User: What surface does this nanobody cover on its target, the peptidase M41 FtsH extracellular domain-containing protein from Chamaesiphon polymorphus?

Target: MTIVTIASACDTTFFQKSDSVTNTLAYPEFIAKVKQKQIEKAGISADRTQALVEAKDGKKTIVKLSPDDSQLINILTENAVDIYVIPVRNFNK

Starting nanobody: DVQLQASGGGSVQAGGSLRLSCVASQNIFSIGAAGWYRQVPGSQRERVALIVFDKAVYAGSVEGRFTISRDNAKNSIYLQMNNLKPEDSAVYYCRAEYEGFYWGQGTQVTVSS

Computed backbone of the complex, before any changes:
Amino acid sequence: MTIVTIASACDTTFFQKSDSVTNTLAYPEFIAKVKQKQIEKAGISADRTQALVEAKDGKKTIVKLSPDDSQLINILTENAVDIYVIPVRNFNK
Amino acid sequence: DVQLQASGGGSVQAGGSLRLSCVASQNIFSIGAAGWYRQVPGSQRERVALIVFDKAVYAGSVEGRFTISRDNAKNSIYLQMNNLKPEDSAVYYCRAEYEGFYWGQGTQVTVSS
């Protein structure tokens, strides 16, 4: 009698991997989600033009940033968002 | 891998000053964000100060008393702590924030009344 233990972790088959591009989020909606404490982390591009934003549920989006974004860092820190810097190349496809 | 080493803690009377230092093993502070955090036993670690690009941000409880700074030639960040209060007593940690999060070990700050 052969007992086969199946340790398959193919849970990634539940989503469409062809959408490797994270959805974009408009800046006003992003700020609203930050103030609602729905955002965990924000990776700001080194040139300050974009952010890779991770929600508390793990969903990742891209937000285009305004050039005169003087209050963004304050808003993020006031709402417990972890901020880090990432290279611009991580936003290219 | 990036290594961070924090130092400069100690004991001081209320109203006194201390300067914390954090040295990175690689040139990471010039290209990333960095911060100081503190933790009192039984509480969560809280952000005290953050420097990102050329902007510094502080927790409200320390604003006007603490200053974060960066010396890229020495791969270092600093926390100047002035007008210290007993509630500033904690273990202080530095963190580098580029493509991830890297923690230093803690340095104890004790402020007596």
């Amino acid at each position: 009698m052969t007992i086969v233990t199946i340790a398959s972790a193919c849970d990634t088959t539940f989503f469409q991997k062809s959408d490797s591009v994270t959805n974009t989020l408009a800046y006003p909606e992003f700020i609203a989600k930050v103030k609602q404490k729905q955002i965990e982390k924000a990776g700001i591009s080194a040139d300050r033009t974009q952010a890779l934003v991770e929600a508390k549920d793990g969903k990742k989006t891209i937000v285009k940033l305004s050039p005169d974004d003087s209050q963004l860092i304050n808003i993020l820190t006031e709402n417990a968002v972890d901020i880090y810097v990432i290279p611009v190349r991580n936003f290219n496809k | 891998d990036v290594q961070l080493q924090a130092s400069g803690g100690g004991s001081v009377q209320a109203g006194g000053s201390l300067r914390l230092s954090c040295v990175a093993s690689q040139n990471i502070f010039s290209i990333g964000a960095a911060g100081w955090y503190r933790q009192v036993p039984g509480s969560q670690r809280e952000r005290v100060a953050l420097i990102v690009f050329d902007k510094a941000v502080y927790a409200g409880s320390v604003e006007g008393r603490f200053t974060i700074s960066r010396d890229n030639a020495k791969n270092s960040i600093y926390l100047q702590m002035n007008n210290l209060k007993p509630e500033d007593s904690a273990v202080y940690y530095c963190r580098a924030e580029y493509e991830g999060f890297y923690w230093g070990q803690g340095t104890q700050v004790t402020v007596s009344s």

Expert: It covers strands carrying target K41, I44 and D82 through V85, a helix bearing I73 and T77, and loop residues R48 and P87. Numbering is sequential along each chain, not by antibody convention. Every structure and binding outcome here is computed rather than measured. Each design is compared with the reference, the best so far, initially the starting nanobody.

User: What would you expect from the binder mutation A33P?

Expert: Expect much weaker binding, probably. A33 in CDR1 only grazes target I83 and V85, and the variant has no reliable pose. Such light contact explains little, but proline may distort the binder's backbone.

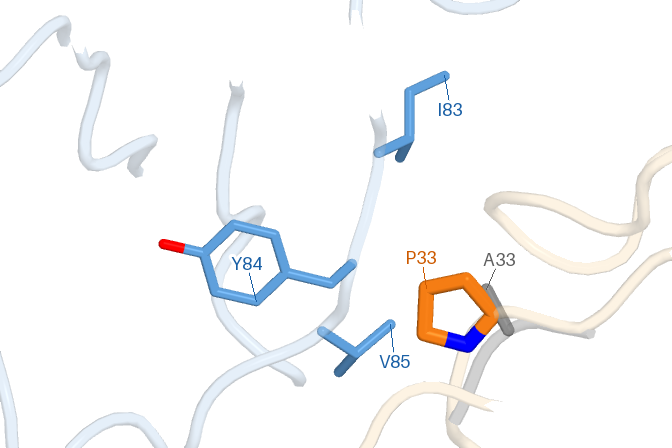
A33P overlaid on the reference pose near target I83, Y84 and V85, with the old side chain gray, the new one orange and target residues blue. Here and below, any dashes link polar atoms that lie close in one sampled model; a bond that most other predictions lack is treated as absent in the text.

User: Would Y98L make the binder better?

Expert: Probably not; its predicted binding is worse. Y98 in CDR3 rests against target V85 and P87, while the leucine design cannot be placed with confidence. Aromatic rings sit well against proline, so hydrophobicity alone may be insufficient.

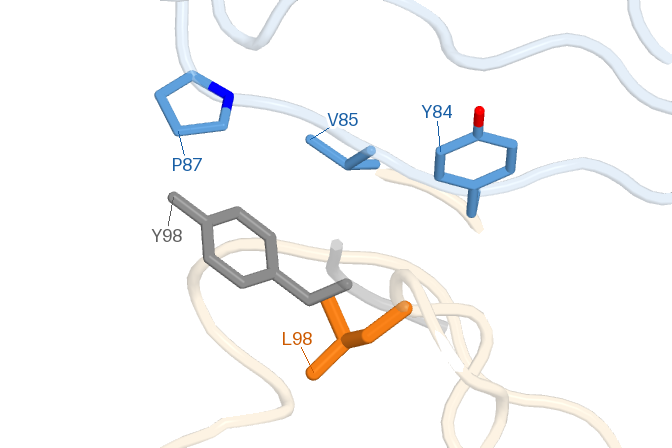
Y98L overlaid on the reference pose near target Y84, V85 and P87.

User: I need a binder at least as good as the reference. Does F101I clear that bar?

Expert: No, it is predicted to fall short. F101 in CDR3 lies across target K41, D82 and Y84; with isoleucine, the docking is uncertain. A flat ring plausibly covers this patch better than a branched chain.

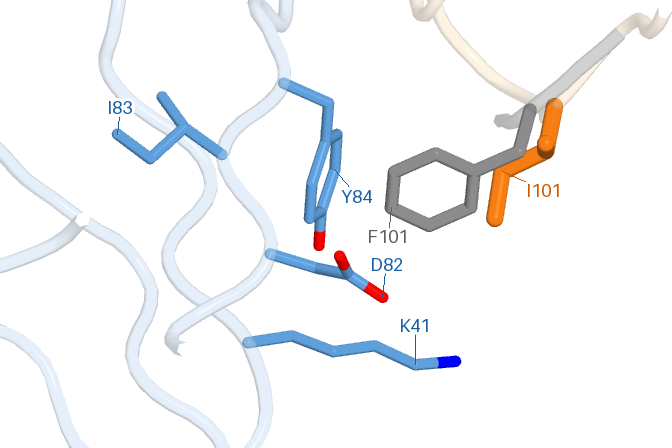
F101I overlaid on the reference pose near target K41, D82, I83 and Y84.

User: Does V52P strengthen the binder's hold?

Expert: No, modelled binding gets weaker. V52 in CDR2 makes a hydrophobic contact with target I73, and no dependable pose emerges with proline, which may bend the backbone supporting that contact.

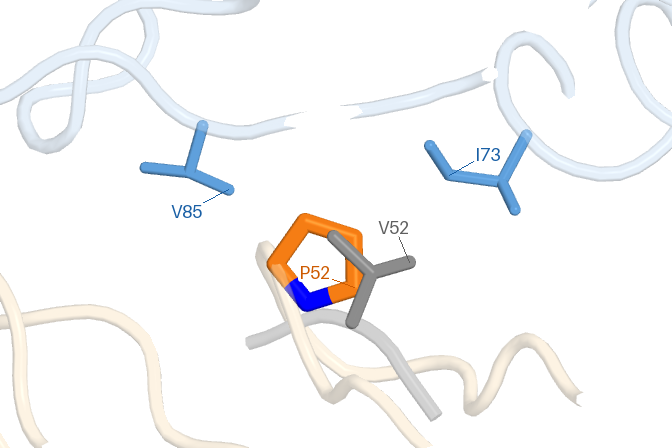
V52P near target I73 and V85.

User: With F53S, G100T and F101G together, would the binder lose grip?

Expert: Yes, its predicted grip loosens greatly. F53 in CDR2 nestles against target I44, R48 and V85, while G100 in CDR3 skims target Y84. The variant's placement is unresolved. Losing the rings at both 53 and 101 is a likely cause, though no mutation is isolated.

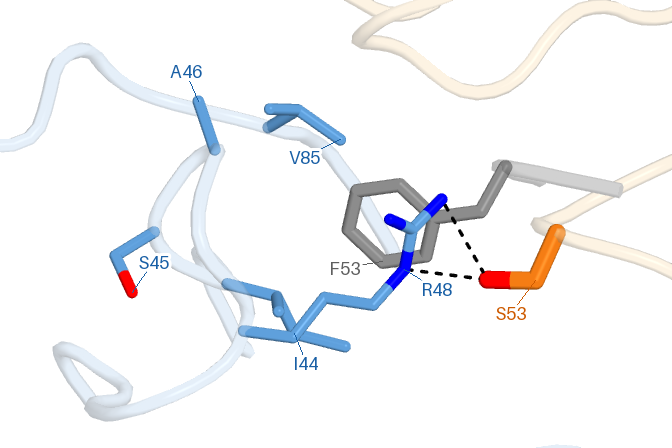
F53S near target I44, A46, R48 and V85.

User: True or false: combining I31G, F53L and Y98S would favor binding.

Expert: False; it is predicted to disfavor binding. I31 in CDR1 only brushes target V85, but F53 and Y98 both lean on that residue. No trustworthy pose results, perhaps because the smaller replacements leave it poorly covered. Their individual effects cannot be separated.

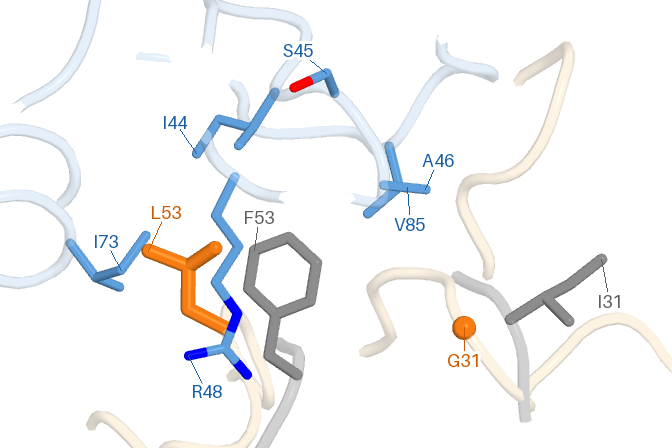
F53L and I31G overlaid on the reference pose near target I44, R48, I73 and V85.

User: What would you expect from R95Y?

Expert: Expect far weaker binding, most likely. R95 in CDR3 forms a salt bridge with target D82, and the tyrosine design finds no convincing position. Tyrosine lacks the positive charge, which suggests that this pairing anchors the interface.

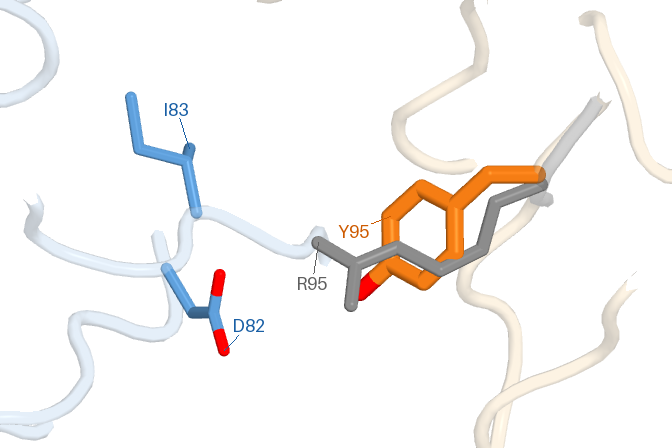
R95Y overlaid on the reference pose near target D82 and I83.

User: Would F53S, D54E and F101P together improve the binder?

Expert: Probably not; predicted binding is much worse. D54 in CDR2 hardly reaches target R48, and the variant's pose is too uncertain to show whether glutamate does better. Removing both phenylalanines again may be the problem, although proline could also disturb CDR3.

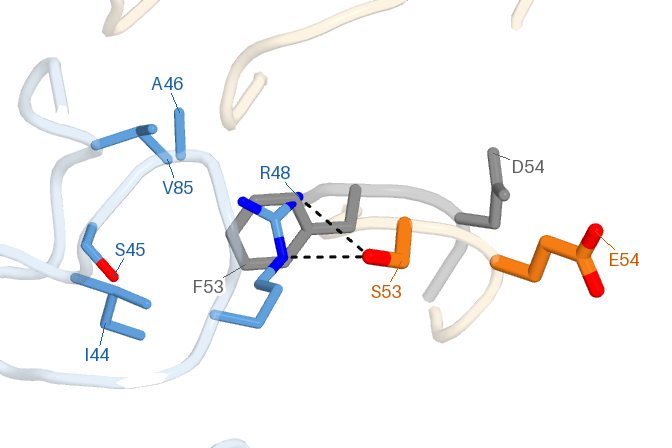
F53S and D54E near target I44, A46, R48 and V85.

User: Does G100E at least match the reference?

Expert: Yes, it is predicted to surpass it, and becomes the reference. Glycine lightly touches target Y84, whereas glutamate makes no persistent target contact. The contacts do not explain the gain.

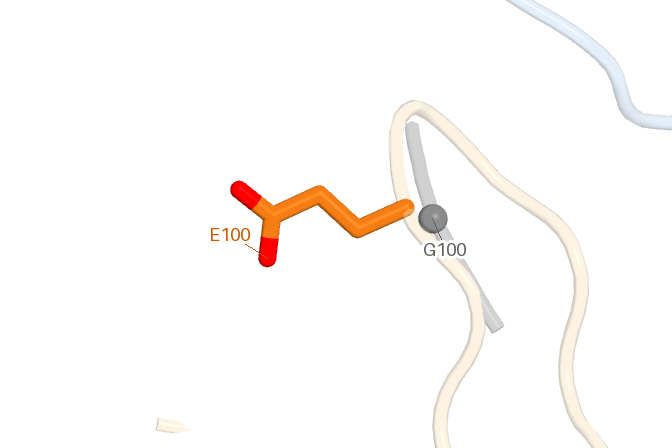
G100E, with no target residue close enough to be drawn.

User: Does adding E99M strengthen the hold?

Expert: Yes, modelled binding strengthens, so this mutation is carried forward too. In CDR3, both side chains lie against target P87, and the backbone hydrogen bond to target V85 persists. Methionine gives up glutamate's hydrogen bond to target N90, but an uncharged, hydrophobic chain may suit the proline surface better.

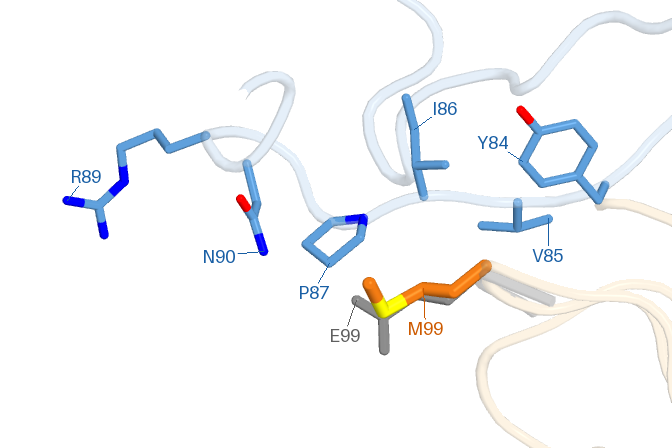
E99M near target V85, P87, R89 and N90.

User: Would K55R cost the binder any grip?

Expert: No, its predicted grip stays about the same, and the reference stands. Either residue at this CDR2 position hydrogen-bonds to the backbone of target S70. Arginine trades contact with target I73 for a hydrogen bond to N74. Binder L50 and F101 also gain contacts with target I83 and K41, respectively, without evident benefit.

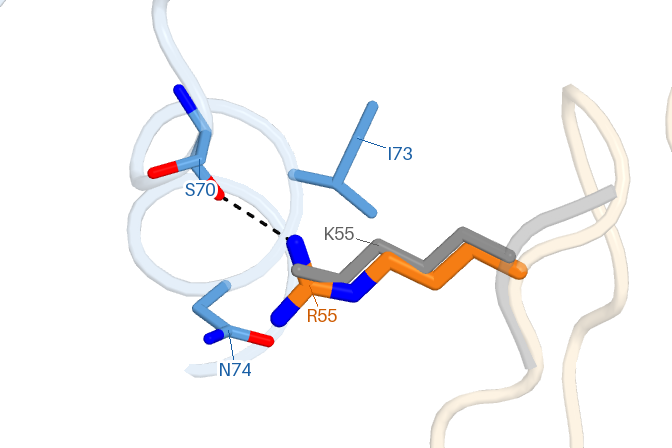
K55R near target S70, I73 and N74.

User: True or false: relative to the reference, I31K, E97G and E100G together would favor binding.

Expert: True, as predicted, and this design becomes the reference. K31 grazes target V85, as isoleucine does. G97 in CDR3 gives up side-chain contact with target Y84 but keeps its backbone hydrogen bond to V85, and the restored G100 skims Y84 again. Binder framework residue R47 gains contact with target T77, including a hydrogen bond to its backbone. Shedding negative charge near target D82 might help, but no single mutation can take the credit.

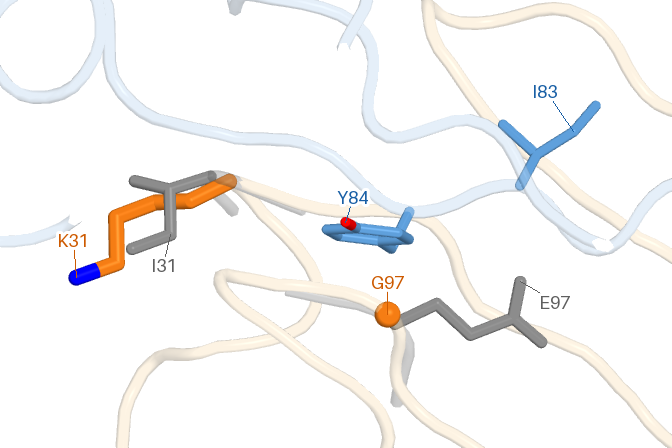
E97G and I31K near target I83 and Y84.

User: What would you expect from K55R on this reference?

Expert: Expect roughly unchanged binding, so lysine stays. Arginine exchanges contact with target I73 for a hydrogen bond to the backbone of S70. The two long, positive side chains seem interchangeable here.

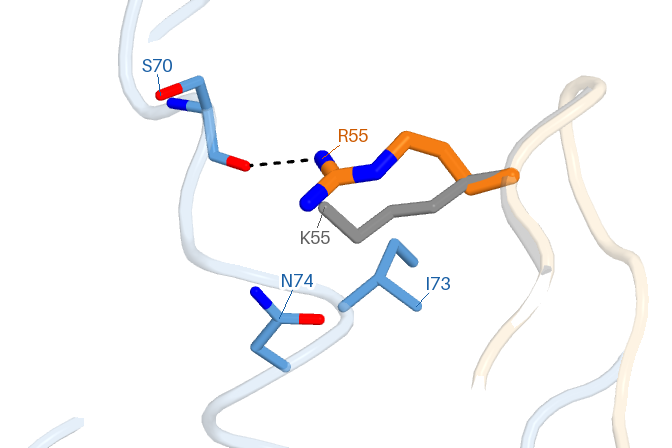
K55R on the updated reference, near target S70, I73 and N74.

User: Would V57Q make the binder better?

Expert: Probably not; predicted binding looks about the same, and the reference stands. V57 in CDR2 sits against target T77, while glutamine reaches I73 and hydrogen-bonds to N74. Meanwhile, binder R47 loses its hydrogen bonds to the backbone of target T77 and V81 and its salt bridge with D82. The gains and losses may cancel.

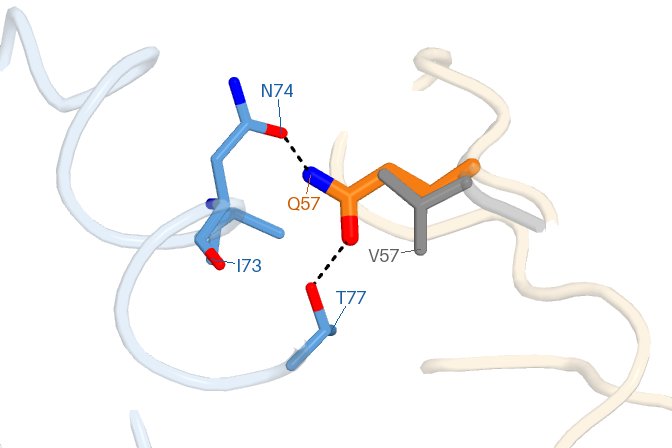
V57Q near target I73, N74 and T77.

User: Does a design with L50N, Y98R and G100A at least equal the reference?

Expert: No, it is predicted to fall short. L50 in CDR2 brushes target T77 and I83; asparagine brushes only T77. R98 merely skims target Y84, V85 and P87, and A100 has no lasting contact. Binder V52 and V57 gain contacts with target I83 and N74, respectively. Losing the tyrosine ring is a plausible cause, consistent with Y98L, though the other mutations may contribute.

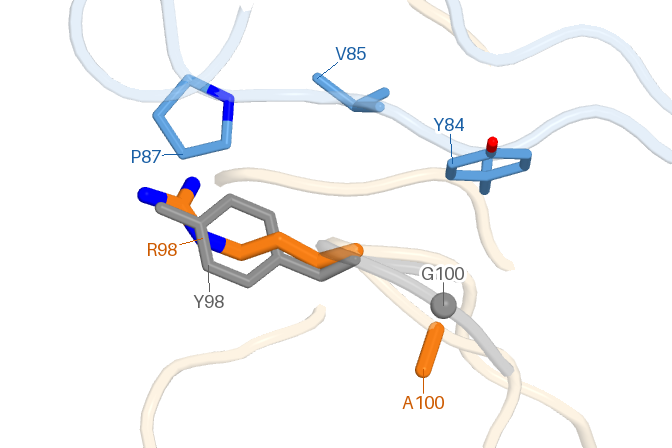
Y98R and G100A near target Y84, V85 and P87.

User: Does V57F strengthen the hold?

Expert: No, modelled binding stays roughly where it is, and valine is kept. Phenylalanine lies against target I73 and N74 instead of T77, while binder K55 loses its contact with I73. The ring appears to redistribute contact along the helix.

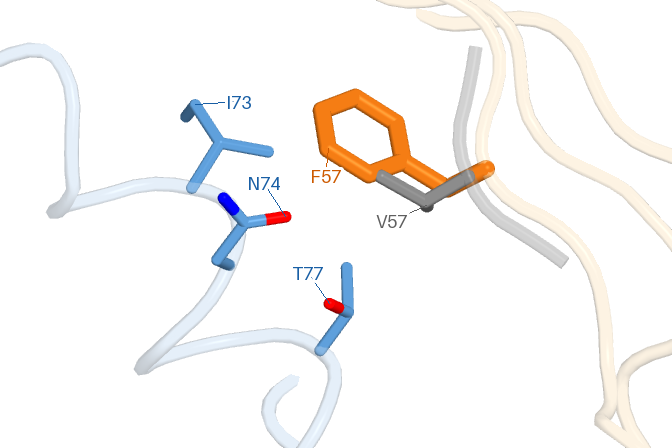
V57F near target I73, N74 and T77.

User: Which design is best overall?

Expert: The one carrying I31K, E97G and E99M, with position 100 back at glycine. Its interface is confidently modelled, and its predicted binding is far better than the starting nanobody's.

Final nanobody: DVQLQASGGGSVQAGGSLRLSCVASQNIFSKGAAGWYRQVPGSQRERVALIVFDKAVYAGSVEGRFTISRDNAKNSIYLQMNNLKPEDSAVYYCRAGYMGFYWGQGTQVTVSS

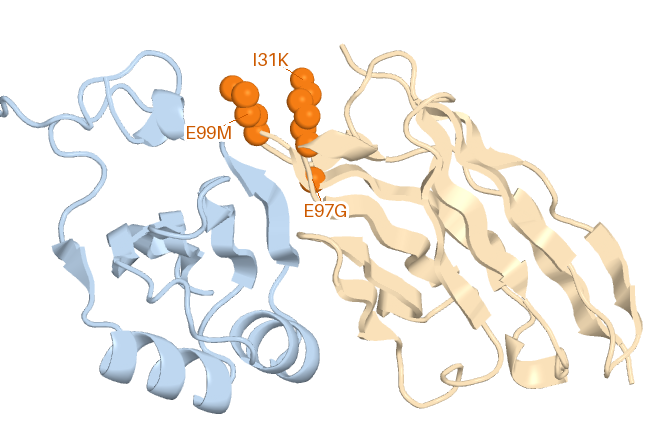
The whole final complex, with the target pale blue, the binder pale orange and side chains that differ from the start as orange spheres.

User: So what does this target want from a binder?

Expert: The predictions favor a CDR3 that pairs with the target's strand, through backbone hydrogen bonds from binder 97 and 99 to target V85. They favor a positive charge at binder 95 facing target D82, which binder R47 also reaches, and aromatic rings at 98, against target V85 and P87, and at 101, across target K41, D82, I83 and Y84. Binder F53, covering target I44, A46, R48 and V85, also looks worth keeping, though it is only ever changed alongside other positions.

Methionine is favored over glutamate at binder 99, beside target P87. G97 and K31 are supported only as part of a combination, and binder 100 can be glycine or glutamate, depending on context. Along the target's helix, the predictions favor valine over proline at binder 52, but accept lysine or arginine at 55 and valine, glutamine or phenylalanine at 57.

They disfavor proline at binder 33 or 52, giving up the charge at 95, and replacing the interface rings with non-aromatic side chains.